Side-chain replacements in an antibody against 4-carboxymuconolactone decarboxylase

A valine midway along a hydrophobic loop marks this site on 4-carboxymuconolactone decarboxylase, with helices bearing charged and polar residues around it. The binder is an antibody Fv. Nothing here is measured in a lab: the structures are predicted, and each outcome is computed from them.

Target: MQDEQSRQRAADSAGRLLGQPLVLPLGPGEPPSGQDFRDLAMVHTFGDSWTRTALDDRSRALVSVAIAAALGTHEPLRGQLRIALNVGVTKDQIVDLFIHLEAYAGAARAFDTYQVAVAVFGEHE

Starting design: VH: QVQLVQSGAEVKKPGSSVKVSCKASGYTSDRYAISWVRQAPGQGLEYLGIISIYYGSANYNEKFKGRVTITADKSTSTAYMELSSLRSEDTAVYYCARDTPKEGFGLLNIDVWGQGTMVTVSS VL: DVVMTQSPLSLPVTLGQPASISCRSSQSLRYKDGISLLYWFQQRPGQSPRRLIYEASNRSSGVPDRFSGSGSGTDFTLKISRVEAEDVGVYYCMQQKKGPRTFGQGTKLEIK

Predicted structure:
């Protein structure tokens, strides 16, 4: 599906952002072809987007958190928040992001997804 | 049952390099990582680095970055650790250990260790 | 790097008596849901290390229930309720909250 070098570059990028190597075991009952989806998504996200440099890591992390929060996608949001803190975005900066999000996306969506940020803040004491 | 079998003991001269292998068996998947840890005689454990077998992607303890290279051959389920510019203080038993995530992607967890490979650096 | 400090470094124990090993980290090891990223390993003489306890308090499969781990944050304890001859060896704590992984110095348990 994706060549080995592209997968390795994406995994290296993800490892840097997460602070640990990327290991993606298939879930219970997941068919082997689930790996094709994981590899494609990983290459496009960590290989193609996160390796670009016009936005620095902190700016790109804020964009990623905002997108995930606006879409209401909690598990992706949790991952983006961990990356954000790892690359040096502060908890206060994340709160400012949610204040800004509330102004544009409305209180219900912002408050719902802010609970994910609170949970992640507890992981980073 | 998962087993990690390491290559045999080596005696090396200062300034040379050593490459230790770690072959995994009993796995039905290549979705794991292999960590490397060493133990000097009479001393404690020291982490060197880790590689994802499927992706071939390695992370290193910064203390060893530049001297250690960790690679994998997923077709043979084998990881390799090469340490260059050897010194007498690199004399140690080198262990590989299996590392798997507890969640889909996330926390890794060392569970199974290889038998160890003694590397002796002497003139 | 996160410094892991074990005490005692040498632990002579009478067969059948309890043993307790302390491990302290220089930073909090708390992760989500109250989990602490602290691990205990046993290394019997001449053998590879073996994981006893993961995430501070969970026994690995095949580890006797006389072994227990406790603690959170920065202070952790491994207890053996009744020491047996087979428990002789060196015990290490390890953290993986912040890379690189670091180990305590080890505690050598001996039968006196």
């Amino acid at each position: 599906m994706q060549d080995e070098q592209s997968r390795q570059r994406a995994a290296d990028s993800a490892g840097r952002l997460l602070g640990q190597p990327l290991v993606l075991p298939l879930g219970p009952g997941e068919p082997p072809s689930g790996q094709d989806f994981r590899d494609l998504a990983m290459v496009h996200t960590f290989g193609d987007s996160w390796t670009r440099t016009a936005l620095d890591d902190r700016s790109r992390a804020l964009v990623s958190v905002a997108i995930a929060a606006a879409l209401g996608t909690h598990e992706p949001l949790r991952g983006q928040l961990r990356i954000a803190l790892n690359v040096g975005v502060t908890k206060d900066q994340i709160v400012d992001l949610f204040i800004h999000l509330e102004a544009y996306a409305g209180a219900a969506r912002a408050f719902d997804t802010y609970q994910v940020a609170v949970a992640v803040f507890g992981e980073h004491e | 049952q998962v087993q990690l079998v390491q290559s045999g003991a080596e005696v090396k001269k200062p300034g040379s390099s050593v490459k230790v292998s770690c072959k995994a068996s009993g796995y039905t998947s290549d979705r794991y990582a292999i960590s490397w840890v060493r133990q000097a005689p009479g001393q404690g454990l020291e982490y060197l680095g880790i590689i994802s077998i499927y992706y071939g992607s390695a992370n290193y303890n910064e203390k060893f970055k530049g001297r250690v290279t960790i690679t994998a051959d997923k077709s043979t389920s084998t990881a390799y650790m090469e340490l260059s510019s050897l010194r007498s203080e690199d004399t140690a038993v080198y262990y590989c250990a299996r590392d798997t995530p507890k969640e889909g992607f996330g926390l890794l967890n060392i569970d199974v260790w290889g038998q160890g490979t003694m590397v002796t650096v002497s003139s | 790097d996160v410094v892991m400090t074990q005490s005692p470094l040498s632990l002579p124990v009478t067969l059948g008596q309890p043993a307790s090993i302390s491990c302290r980290s220089s930073q909090s090891l708390r992760y989500k849901d109250g989990i602490s990223l602290l691990y205990w390993f046993q290394q019997r003489p001449g053998q590879s290390p073996r994981r006893l306890i993961y995430e501070a308090s969970n026994r690995s499969s095949g580890v006797p229930d006389r072994f227990s781990g406790s603690g959170s944050g920065t202070d952790f304890t491994l207890k053996i309720s009744r020491v047996e001859a087979e428990d002789v060896g060196v015990y290490y704590c390890m953290q993986q909250k912040k890379g690189p992984r670091t180990f305590g110095q080890g505690t050598k348990l001996e039968i006196k």

Binder residues carry H: (heavy chain) or L: (light chain), and target residues have no prefix. Numbering is sequential along each chain rather than by an antibody scheme. Each variant is made from the running best, initially the starting design, and compared with it.

1. H:Y54, in CDR-H2, lies against R7, Q35 and D39 and hydrogen-bonds to D39. How does H:Y54G rate as a change to predicted binding?

Result: Neutral, most likely, and it is not kept. Glycine makes no lasting contact, and H:R31 loses its hydrogen bond to Q35. New salt bridges, from H:R31 to D39 and from H:K74 to E4, may offset these losses.

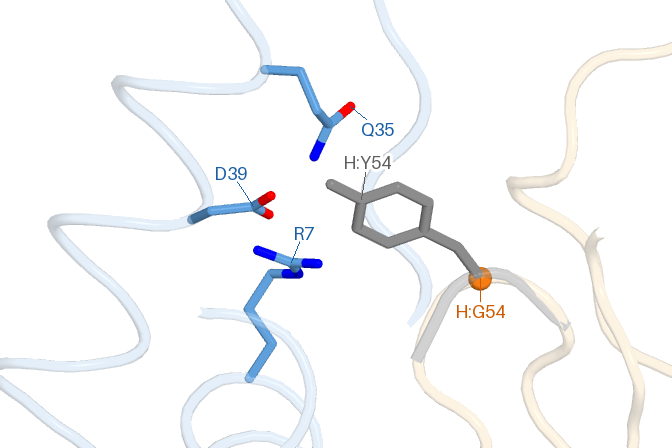
H:Y54G is shown with the old side chain gray, the new residue orange, and target residues R7, Q35 and D39 blue. The close-ups each come from a single predicted structure, whose polar contacts are dashed; some don't hold up in repeat predictions, and the text doesn't count them.

2. H:F105, in CDR-H3, rests on L18, L22 and L24. Is H:F105I harmful or helpful to the modelled complex?

Result: Neither, so phenylalanine stays. Isoleucine no longer reaches L18 but still meets L22 and L24, which suggests that a smaller hydrophobic side chain can serve here.

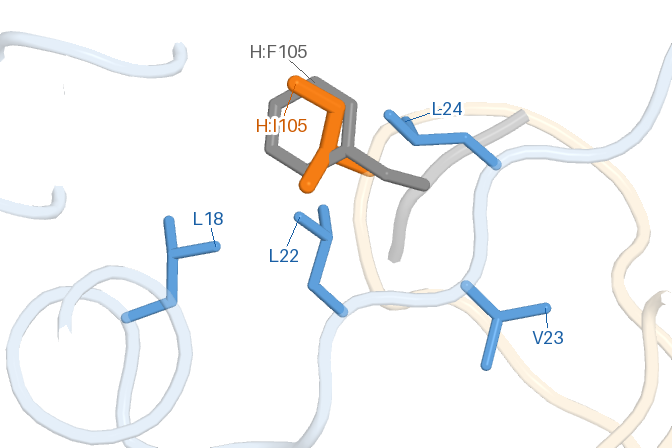
H:F105I is shown with L18, L22, V23 and L24.

3. H:Y54N puts a short amide in place of the ring that touches R7, Q35 and D39. Is the target predicted to be bound more firmly than by the running best?

Result: No, about as firmly, and the variant is set aside. Asparagine finds no steady partner, and H:S52 loses its hydrogen bond to the L22 backbone. As with glycine, the tyrosine's contacts appear dispensable.

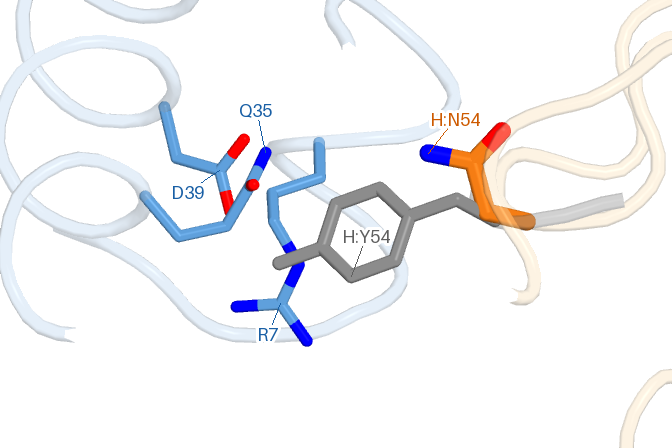
H:Y54N is shown with R7, Q35 and D39.

4. H:R31, in CDR-H1, touches P25 and Q35 and hydrogen-bonds to the latter. What rating does H:R31Y earn for predicted binding?

Result: Most likely neutral, and arginine remains. Tyrosine covers P25, L26 and Q35 without the hydrogen bond, so added nonpolar contact may roughly repay the lost polar one.

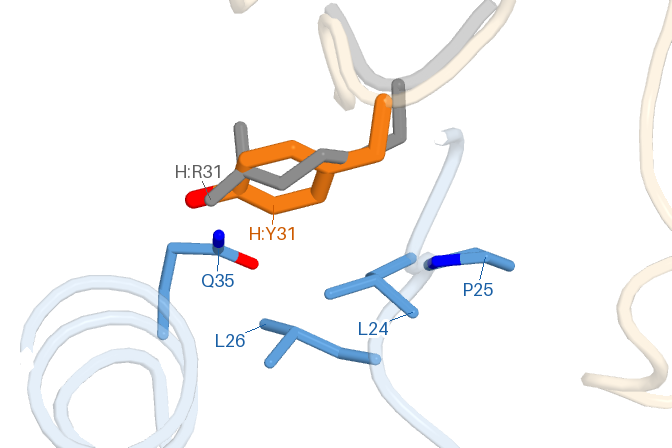
H:R31Y is shown with L24, P25, L26 and Q35.

5. H:G104, in CDR-H3, only grazes V23, L24 and P25. Does H:G104W harm or help the modelled complex?

Result: It helps, and the variant becomes the running best. Tryptophan settles against L24, F37 and R38 and hydrogen-bonds to the P25 backbone. Nearby, H:F105 takes over contact with M42 from H:Y55. The large indole probably fills space between loop and helix that glycine leaves empty.

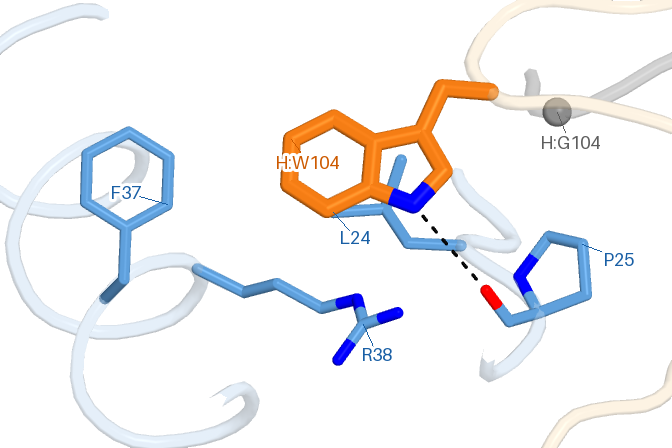
H:G104W is shown with L24, P25, F37 and R38.

6. L:G99, in CDR-L3, has no consistent contact with the target. Is L:G99S expected to make binding firmer?

Result: No, about as firm, and glycine stays. Serine does not engage the target either, which may explain the tie, although L:K32 loses its packing against R78.

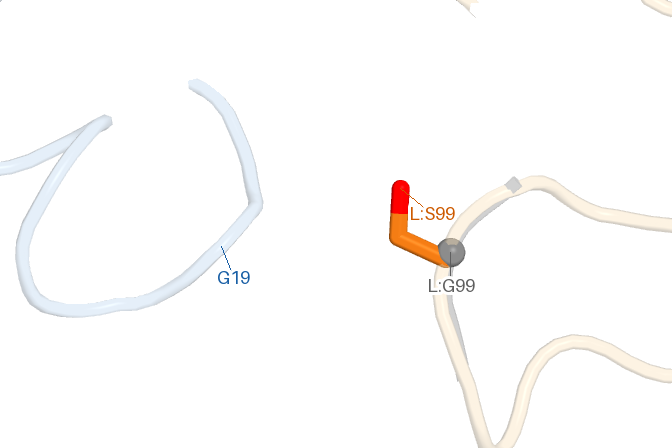
L:G99S is shown with G19.

7. L:K32, in CDR-L1, forms a salt bridge with E75, lies against the like-charged R78 and hydrogen-bonds through its backbone to E123. How does L:K32R rate for predicted binding?

Result: Beneficial, most likely, and it is carried forward. Arginine makes the same contacts, while L:K97 stops packing against E123, so the contacts do not explain the gain. One possibility is that the flat guanidinium group fits better between E75 and R78.

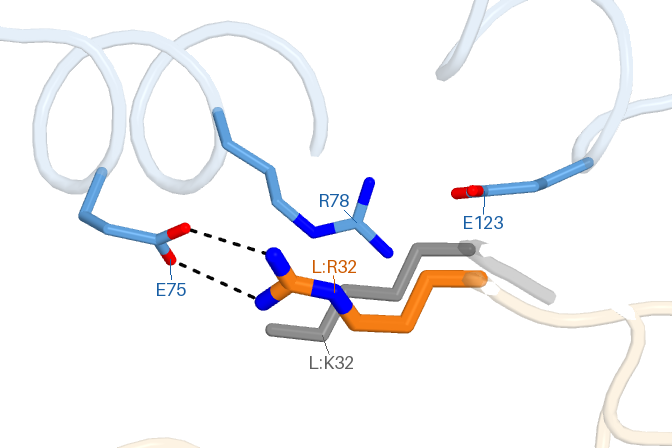
L:K32R is shown with E75, R78 and E123.

8. H:A58, in CDR-H2, just brushes D12. H:W104 sits against L24, P25, F37 and R38 and hydrogen-bonds to the P25 backbone. Is H:A58R+H:W104Y harmful or helpful to the predicted complex?

Result: Harmful, by a large margin, and both replacements are dropped. H:R58 gains a salt bridge with D12, but H:Y104 only skims P25, L26, G27 and R38. Losing the indole's packing and hydrogen bond is the likely cause, though neither replacement is tested alone.

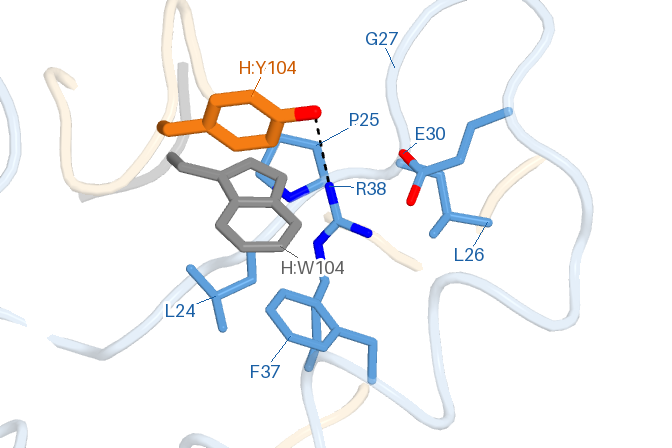
H:W104Y is shown with target residues including L24, P25, F37 and R38.

9. H:L107, in CDR-H3, lightly touches Q20 and R82, while L:Q96, in CDR-L3, has no steady target partner. Does H:L107P+L:Q96N leave the target bound more firmly in the prediction?

Result: Yes, more firmly, and both join the running best. Proline only grazes Q20, asparagine makes no stable contact, and H:N59 comes away from P21, so the contacts offer no clear reason. Proline might stiffen CDR-H3 in a useful shape, but the credit belongs to the pair.

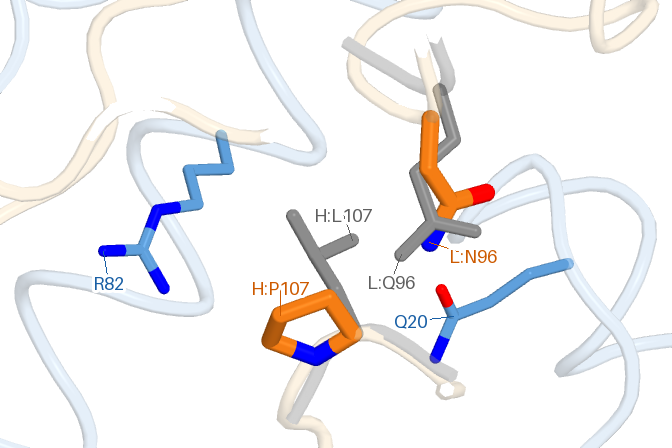
H:L107P+L:Q96N is shown with Q20 and R82.

10. H:S52, in CDR-H2, hydrogen-bonds to the L22 backbone, and H:F105 now nestles among L18, L22, L24, M42 and F46. How should H:S52T+H:F105R be rated for predicted binding?

Result: Harmful, most likely, and the running best stands. Threonine trades the hydrogen bond for contact with V23, and arginine retains only L24. A charge probably suits this hydrophobic pocket poorly, although the threonine may share the blame.

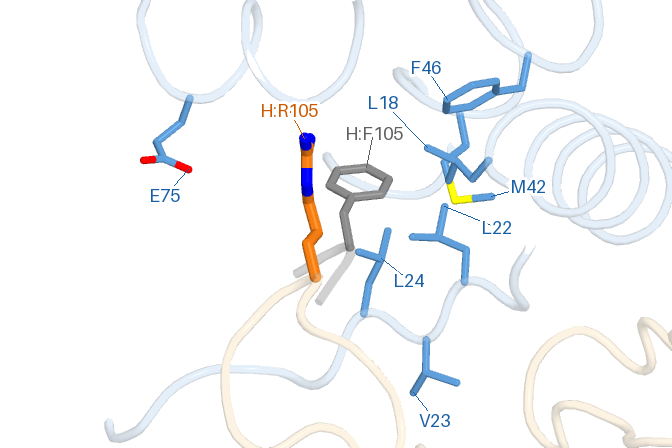
H:F105R is shown with target residues including L18, L22, L24, M42 and F46.

11. H:A33, in CDR-H1, scarcely reaches V23, and H:G106, in CDR-H3, hydrogen-bonds through its backbone to Q20. Does H:A33F+H:G106S harm or help the modelled complex?

Result: Neither; it is roughly neutral and is not kept. Phenylalanine covers P21 and V23, and serine preserves the backbone bond to Q20. Losses elsewhere, including the bond from H:S52 to L22, may cancel the added packing.

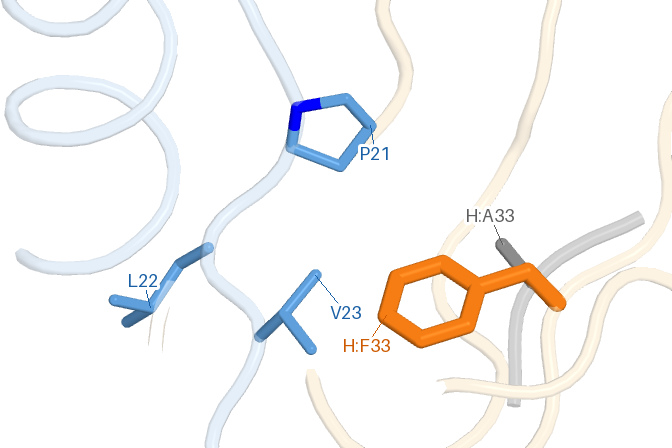
H:A33F is shown with P21, L22 and V23.

12. H:S29, in CDR-H1, makes no lasting target contact, and H:P101, in CDR-H3, rests on V23 and P25. Is H:S29D+H:P101T predicted to hold the target more firmly?

Result: Yes, and the pair is carried forward. Aspartate touches L26, threonine keeps V23 and P25, and H:L108 gains contact with Q20. The aspartate forms no salt bridge with the target, so a closer fit along the loop seems the likelier reason. Neither replacement can be credited separately.

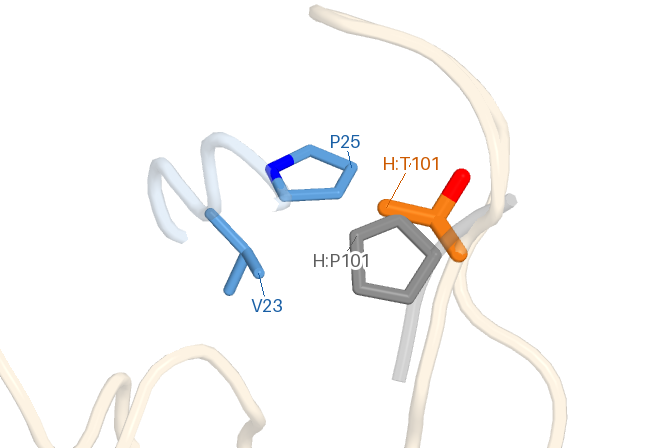
H:P101T is shown with V23 and P25.

13. H:R31 now touches L26, hydrogen-bonds to Q35 and sits near the like-charged R38. The backbone of H:G56, in CDR-H2, hydrogen-bonds to Q8. How does H:R31N+H:G56R rate for predicted binding?

Result: Neutral, most likely, and neither is kept. Asparagine hydrogen-bonds to Q35 and the L24 backbone, while H:R56 keeps the Q8 bond and adds a salt bridge with E4. These gains may be offset as H:W104 loses packing against P25, and H:S52 and H:Y54 lose hydrogen bonds to L22 and Q35, respectively.

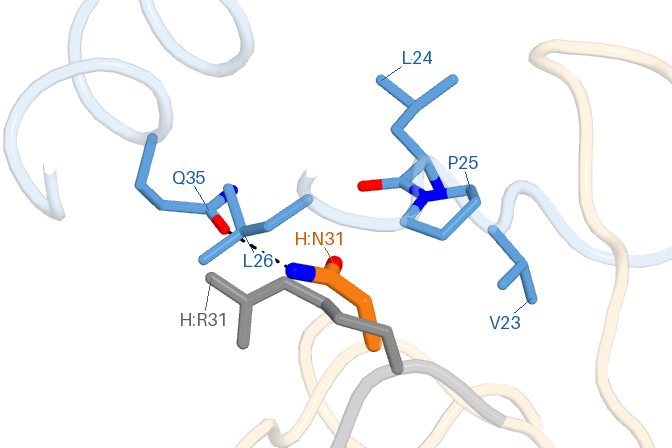
H:R31N, from the paired variant, is shown with V23, L24, P25, L26 and Q35.

14. H:R31N alone replaces the arginine that meets L26 and Q35 close to R38. Is it harmful or helpful to the predicted complex?

Result: Neither, and arginine stays. Asparagine again bonds to Q35 and the L24 backbone, and it lies against L24 and P25. H:W104 again loses packing against P25, and H:Y54 its bond to Q35, so the exchange looks even. Comparison with variant 13 suggests that H:G56R adds little.

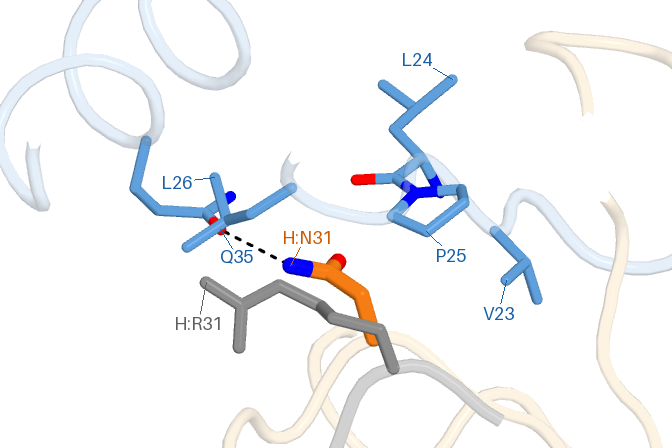
H:R31N alone is shown with V23, L24, P25, L26 and Q35.

The best design overall is variant 12, which carries H:S29D+H:P101T+H:G104W+H:L107P+L:K32R+L:Q96N. Its predicted binding ranks far above that of the starting design, and its interface is modelled with confidence.

Final design: VH: QVQLVQSGAEVKKPGSSVKVSCKASGYTDDRYAISWVRQAPGQGLEYLGIISIYYGSANYNEKFKGRVTITADKSTSTAYMELSSLRSEDTAVYYCARDTTKEWFGPLNIDVWGQGTMVTVSS VL: DVVMTQSPLSLPVTLGQPASISCRSSQSLRYRDGISLLYWFQQRPGQSPRRLIYEASNRSSGVPDRFSGSGSGTDFTLKISRVEAEDVGVYYCMQNKKGPRTFGQGTKLEIK

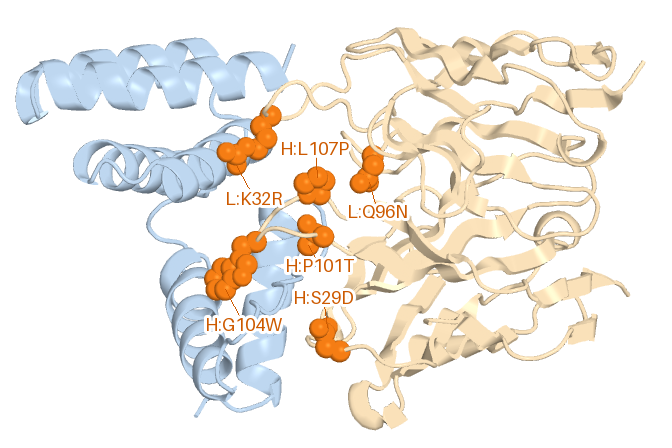
The final complex is shown with the target pale blue, the binder pale orange and the side chains that differ from the start as orange spheres.

The predictions favor a binder that covers the target's loop from Q20 to L26 and reaches the hydrophobic residues beside it. CDR-H3 supplies much of this contact. Tryptophan is favored at H:104, where it spans L24, F37 and R38 and bonds to the P25 backbone. H:105 suits a hydrophobic side chain, with isoleucine matching phenylalanine in the starting design. H:T101 and H:P107 are favored together with their respective partners, H:D29 and L:N96.

Around this core, CDR-H2 supplies hydrogen bonds to Q8, D12 and the L22 backbone, and arginine is preferred to lysine at L:32, opposite E75. H:31 and H:54 tolerate quite different side chains, and an extra salt bridge to E4 brings no clear predicted gain. The predictions argue against shrinking H:W104 or placing a charge at H:105, though both warnings rest on paired replacements.